A lone tryptophan, flanked by leucines, lies near one end of a long, mostly helical site on the target, an ABC transporter C-terminal domain-containing protein from Auritidibacter ignavus. The starting design is an 81-residue minibinder that lays two helices along this site. All structures here are computed, and every outcome is a prediction from the modelled interface, not a measurement.

Target: MAERPAVGNIWPTLADLGSIERKLEKLNTELTELEEKMVAHDQTDFEGLADLTAQVSGLREEIDTKESRWLELLDAVES

Starting design: MNAEELEEAIKEVKKEIREAEKDLKDFRDAAKKNGGGDPEEVAEIIGQLLARLISLNKERQELMRQLRARKMEDAAEKLLN

Computed backbone of the complex, before any changes:
């Protein structure tokens, strides 16, 4: 039965939880600002929108990665 | 909702986000290939797709907040037992 990731991860701590949560707050704020920028952008500027869309997707993937680590830390604290 | 139910809801919202991003890309690609079409119609549809994506991202964040709170509560209960 799988126990944990195979990567050399740092064991969960309260400090690590605080750090990841602060980073997630910043990333989610950046995502909101980028989405607002997309809404305000000239919707017929397909190249500009494609660039903004790529930035949103990259940010969402970074958020997804950090949220997964966050859940790992929360599960370690709970156990 | 318990933690397991919240985790499943978050998985569903993340799936819907991926689908909404794909819909936006697909619509924009189709509009580009067809010479842009009617600018007002294109802007309206893209605006609707963006509104959906923004709403889903807000829902994801709210569910994550609820999950954090539930997991912290569950952890505290386990320490008492």
């Amino acid at each position: 039965m799988a126990e944990r990731p195979a990567v050399g991860n740092i064991w969960p701590t309260l400090a690590d939880l605080g750090s990841i949560e602060r980073k997630l707050e910043k990333l989610n704020t950046e995502l909101t600002e980028l989405e607002e920028k997309m809404v305000a952008h000239d919707q017929t500027d397909f190249e500009g929108l494609a660039d903004l869309t790529a930035q949103v997707s990259g940010l969402r993937e970074e958020i997804d990665t950090k949220e997964s680590r966050w859940l790992e830390l929360l599960d370690a604290v709970e156990s | 909702m318990n933690a397991e139910e919240l985790e499943e809801a978050i998985k569903e919202v993340k799936k819907e986000i991926r689908e909404a991003e794909k819909d936006l890309k697909d619509f924009r690609d189709a509009a580009k290939k067809n010479g842009g079409g009617d600018p007002e119609e294109v802007a309206e549809i893209i605006g609707q797709l963006l509104a959906r994506l923004i709403s889903l991202n807000k829902e994801r964040q709210e569910l994550m907040r609820q999950l954090r709170a539930r997991k912290m509560e569950d952890a505290a209960e386990k320490l008492l037992n």

Each mutant is built on, and compared with, the best design so far. Replacements are always in the binder.

## Mutant 1

Q: Binder K14 forms salt bridges with target D64 and E67, while binder L24 grazes target M38. What does K14→R/L24→S do?

A: The mutant is expected to be a weaker binder and is dropped. R14 bridges only to target E67, and S24 makes no lasting contact. Either loss could be responsible.

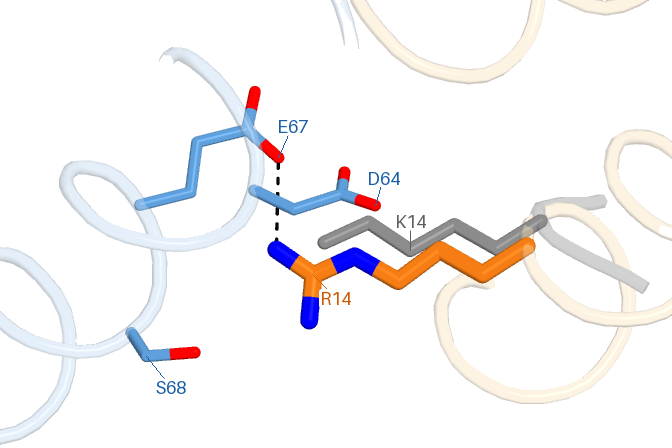
K14→R beside target D64, E67 and S68, with the old side chain gray, the new one orange and target residues blue. Here and below, any dashes link polar atoms that lie close in one sampled model; the text counts only contacts that most of the models share.

## Mutant 2

Q: Binder K14 pairs with two acids, and binder I54 rests against target E35. How does K14→I/I54→L fare?

A: It is expected to be a far weaker binder and is discarded. L54 still touches target E35 and adds E36, but uncharged I14 loses both salt bridges, which is the likelier cause.

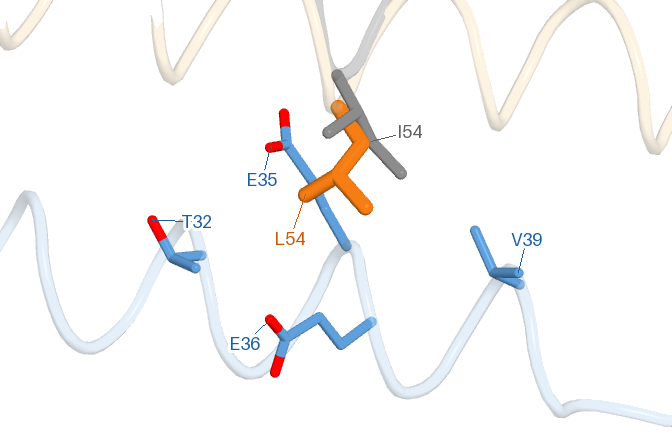
I54→L near target T32, E35, E36 and V39.

## Mutant 3

Q: Binder K32 lies against target F46, and binder M64 against target E67, W70 and L71. What follows from K32→M/M64→Y?

A: Predicted binding is about the same, so neither is kept. M32 still meets target F46, suggesting that this contact needs no charge. Y64 touches only target E67, while salt bridges rearrange nearby.

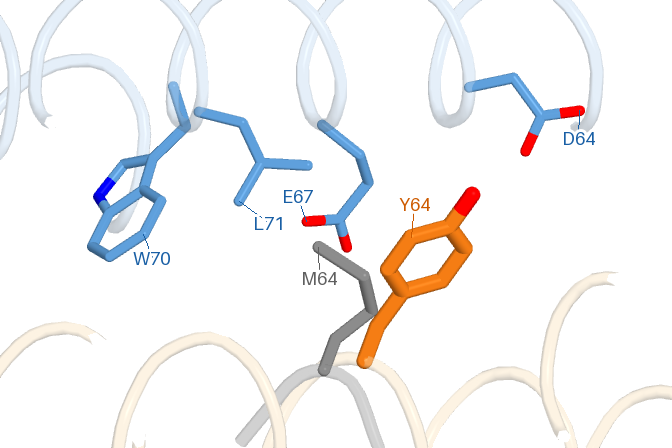
M64→Y among target D64, E67, W70 and L71.

## Mutant 4

Q: Binder E21 packs against target R60 and forms a salt bridge with it, and binder I46 touches target Q43. What about E21→S/I46→L?

A: A far weaker binder is expected, and the pair is dropped. L46 keeps its contact, whereas short, neutral S21 hardly reaches target R60. The missing charge pair probably explains the decline.

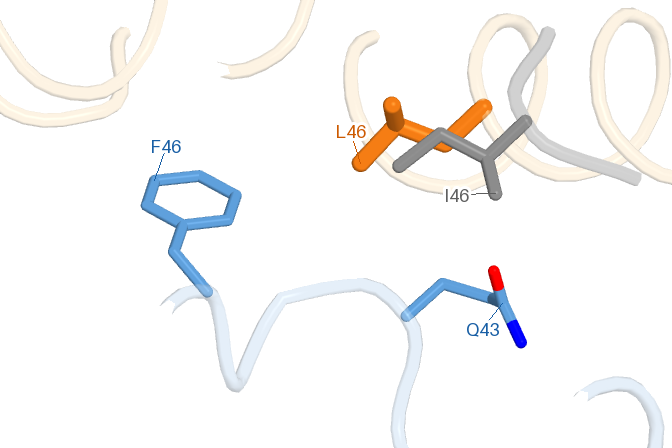
I46→L beside target Q43 and F46.

## Mutant 5

Q: Binder Q61 contacts target N28, and binder D74 sits against the like-charged target E78. What does Q61→S/D74→N bring?

A: This mutant is expected to be a weaker binder and is set aside. N74 trades repulsion for a hydrogen bond to target E78, but S61 loses its partner. That loss, with reduced packing elsewhere, may outweigh the gain.

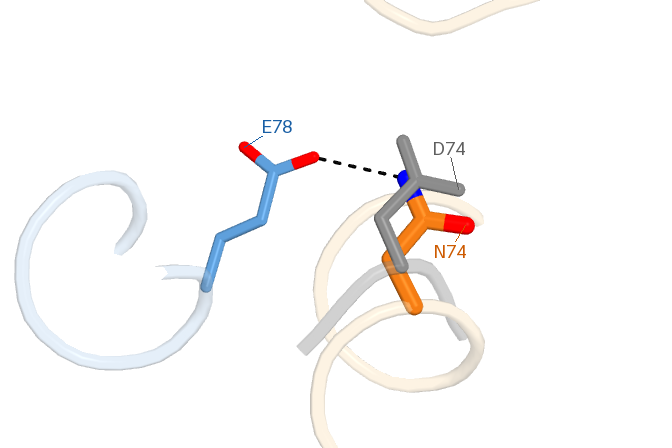
D74→N next to target E78.

## Mutant 6

Q: Binder P39 brushes target T44, binder I54 touches target E35, and binder R60 bonds to target N28 and E67. How does P39→Q/I54→R/R60→Y compare?

A: It is expected to be a comparable binder and is not adopted. Q39 packs against target T44, R54 stays on target E35, and Y60 hydrogen-bonds to target D64. Gains and losses may cancel.

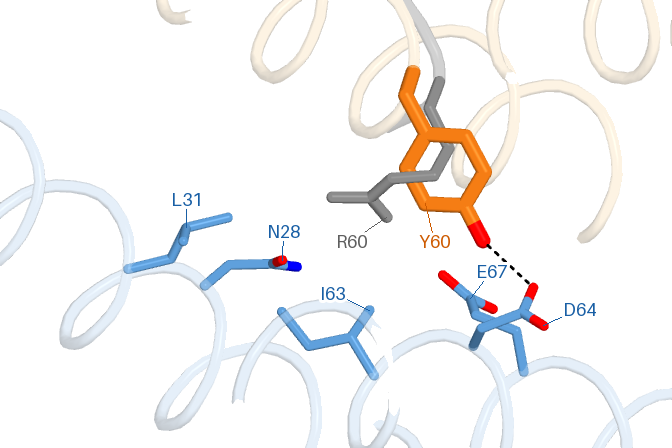
R60→Y with target N28, L31, I63, D64 and E67.

## Mutant 7

Q: Binder I46 touches target Q43, and binder M64 covers target E67, W70 and L71. What happens with I46→S/M64→F?

A: The result is expected to be a stronger binder and becomes the best design so far. S46 adds a hydrogen bond to target Q43. F64 keeps methionine's partners, and binder K71 and M72 now reach target W70. Either the polar bond or fuller burial of the tryptophan could account for the gain.

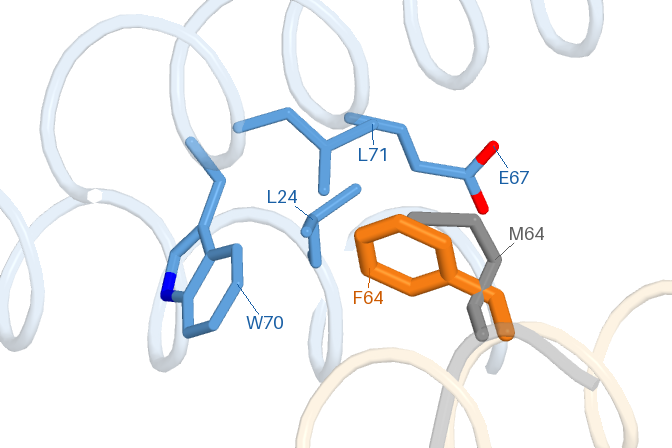
M64→F among target L24, E67, W70 and L71.

## Mutant 8

Q: Binder G47 has no lasting contact, and binder A75 touches target E78. What does G47→L/A75→L do?

A: Again a stronger binder is expected, and both replacements carry forward. L47 reaches target V39 and Q43, while L75 spans target V77 and E78. The larger side chains plausibly bury more nonpolar surface, though their shares are not separated here.

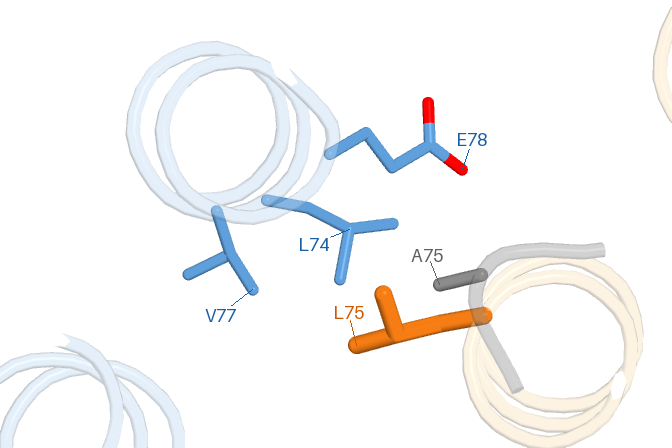
A75→L near target L74, V77 and E78.

## Mutant 9

Q: Binder A43 rests on target Q43, while binder Q48 has no steady partner. What comes of A43→R/Q48→E?

A: Expected binding is essentially unchanged, and neither is retained. R43 touches the same glutamine and E48 stays out of contact, so neither new charge finds a partner on the target.

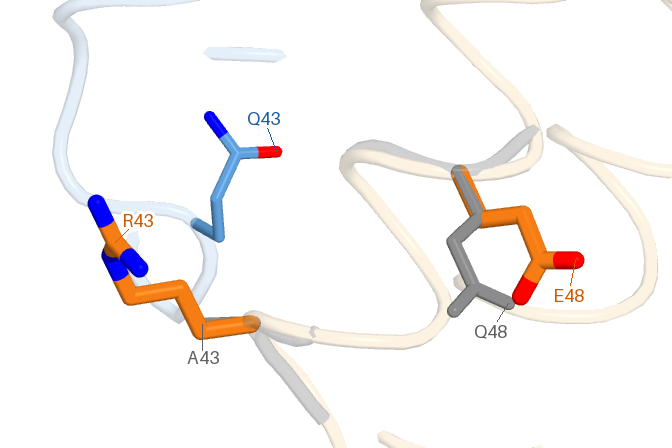
A43→R/Q48→E, shown with target Q43.

## Mutant 10

Q: Binder A43 touches target Q43, binder N57 hydrogen-bonds to target E35, and binder Q61 contacts target N28. How does A43→R/N57→D/Q61→I fare?

A: It is expected to be a stronger binder and takes over as the best design so far. D57 forms a salt bridge with target R60 and packs against target L31 and E35, despite sharing the latter's charge. I61 stays on target N28, and binder R65 and R68 gain bridges to target E25. Since R43 did little in mutant 9, the other two replacements probably matter more.

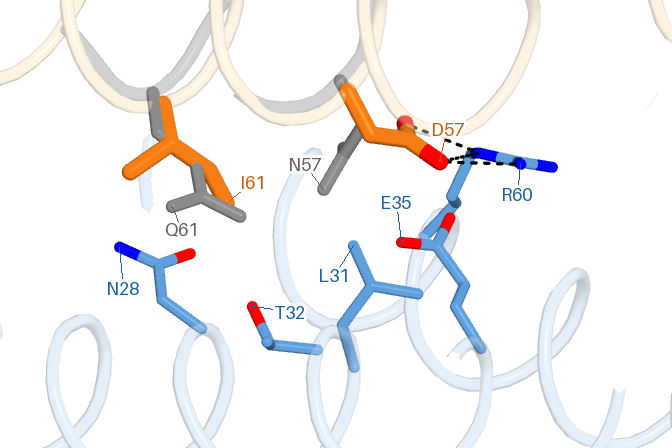
N57→D/Q61→I beside target N28, L31, T32, E35 and R60.

## Mutant 11

Q: Binder L50 lies on target M38 and V39, binder F64 on target L24, E67 and L71, and binder L67 grazes target L71. What about L50→Y/F64→I/L67→F?

A: The trio is expected to make a weaker binder and is dropped. Y50 adds target Q43 and F67 packs against target L71, but I64 loses both leucines. Mutant 3 tolerated reduced packing at position 64, so the two bulkier rings may share the blame.

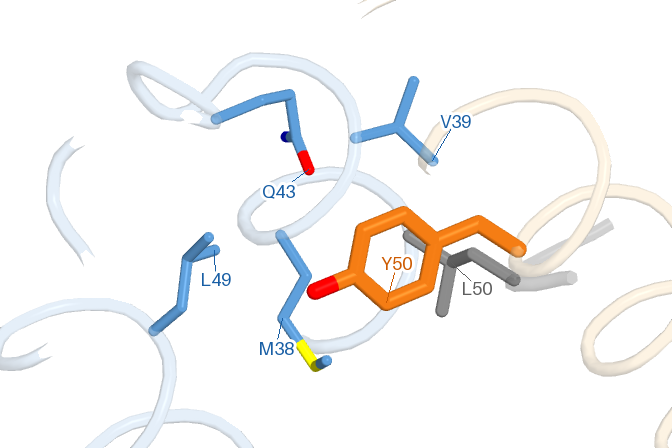
L50→Y near target M38, V39, Q43 and L49.

## Mutant 12

Q: Binder G37 and I45 have no steady contacts, while binder R60 bridges to target D64 and E67. What does G37→K/I45→V/R60→A do?

A: A similar binder is expected, so the best design so far stands. None of the new residues holds a target contact. Binder K14 picks up target E67, perhaps covering for the arginine.

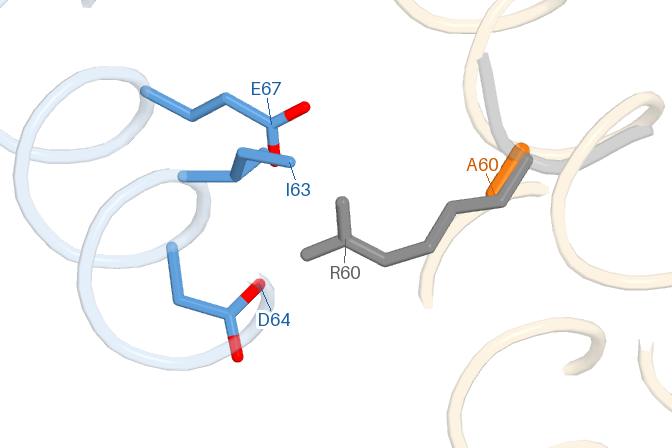
R60→A opposite target I63, D64 and E67.

## Mutant 13

Q: Binder L47 touches target V39 and Q43, and binder F64 touches target L24, E67 and L71. How does L47→G/F64→E compare?

A: Predicted binding stays about level, and the pair is not kept. G47 loses its contacts, and E64 sits against the like-charged target E67. Binder R68 gains target E21 and L24, but the contacts do not fully explain this tolerance.

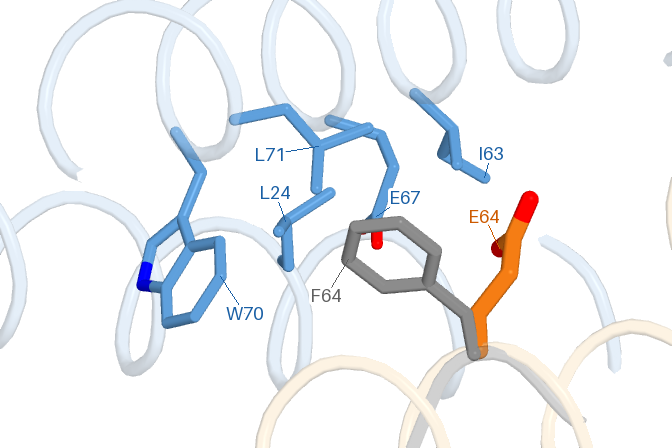
F64→E among target L24, I63, E67, W70 and L71.

## Mutant 14

Q: Binder D57 contacts target L31, E35 and R60, and binder K71 lies along target W70, L71 and L74. What follows from D57→V/K71→I?

A: This is expected to be a weaker binder and is discarded. V57 touches target L31 and R60 but cannot form a salt bridge, and I71 loses target L71. The binder also shifts, pulling its R28 off target L49 and T53, so the cost may be spread widely.

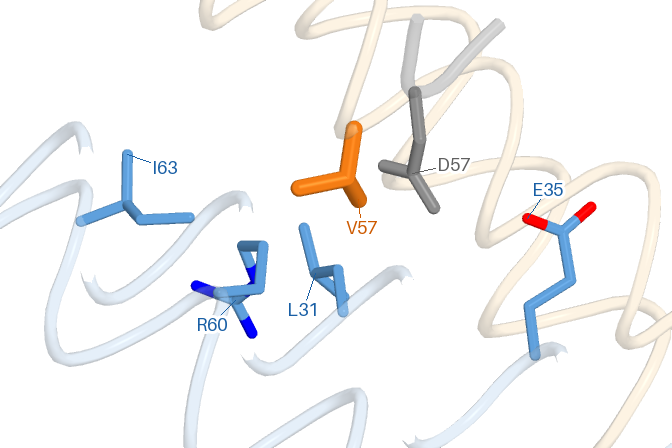
D57→V near target L31, E35, R60 and I63.

## Mutant 15

Q: Binder E4 and F27 have no steady partners, and binder L47 meets target V39 and Q43. What does E4→K/F27→Y/L47→G bring?

A: It is expected to be an equivalent binder and is not carried forward. None of the three new residues engages the target. Losing L47 again costs little, hinting that L75 supplied more of mutant 8's gain.

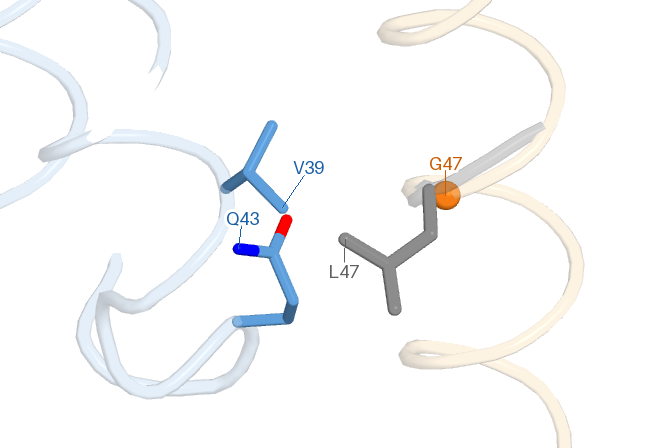
L47→G beside target V39 and Q43.

## Mutant 16

Q: Binder K14 bridges to target D64, and binder E21 both packs and pairs with target R60. How does K14→Y/E21→D fare?

A: A weaker binder is expected, and both are dropped. Y14 has no steady contact, while the shorter D21 keeps its salt bridge but loses the packing. The binder shifts, and its R28 and A31 lose their contacts, suggesting that the original charged residues help position the first helix.

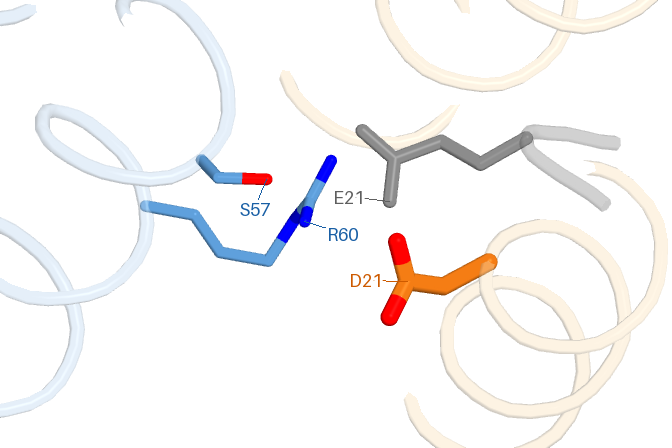
E21→D near target S57 and R60.

## What this target wants

The best design overall is mutant 10, which carries A43→R/I46→S/G47→L/N57→D/Q61→I/M64→F/A75→L. It has a confidently predicted interface and is expected to be a far stronger binder than the start.

Final design: MNAEELEEAIKEVKKEIREAEKDLKDFRDAAKKNGGGDPEEVREISLQLLARLISLDKERIELFRQLRARKMEDLAEKLLN

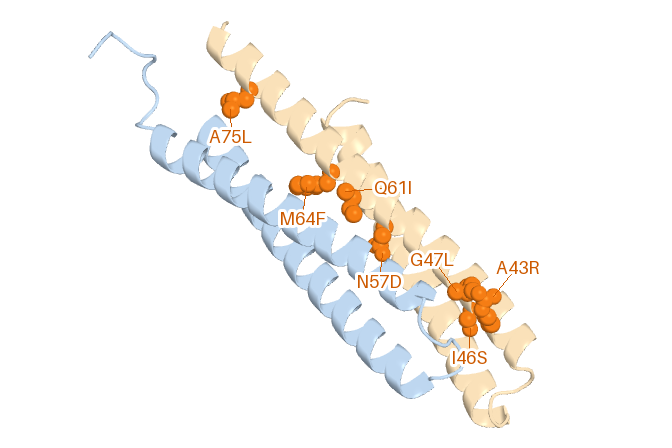
The final complex, with the target pale blue, the binder pale orange and side chains that differ from the start as orange spheres.

The predictions favor matched charges in the middle of the site: lysine at binder position 14 for target D64, glutamate at 21 and aspartate at 57 for target R60, and arginines at 65 and 68 for target E25.

They also favor nonpolar cover toward the ends. Binder F64, M72, L75 and the long chain of K71 cover target L24, W70, L71, L74 and V77, although position 64 tolerates some variation. Binder L50 lies on target M38 and V39, and binder A31, K32 and V42 surround target F46. Between these patches, isoleucine at binder position 61 suits target N28. Binder positions 43, 47 and 60 appear forgiving.

The predictions argue against replacing binder K14, shortening E21, putting serine at 61, or combining valine at 57 with isoleucine at 71. Aromatic rings at 50 and 67 together with isoleucine at 64 are also disfavored. Because replacements always came in groups, these single-position preferences remain inferences.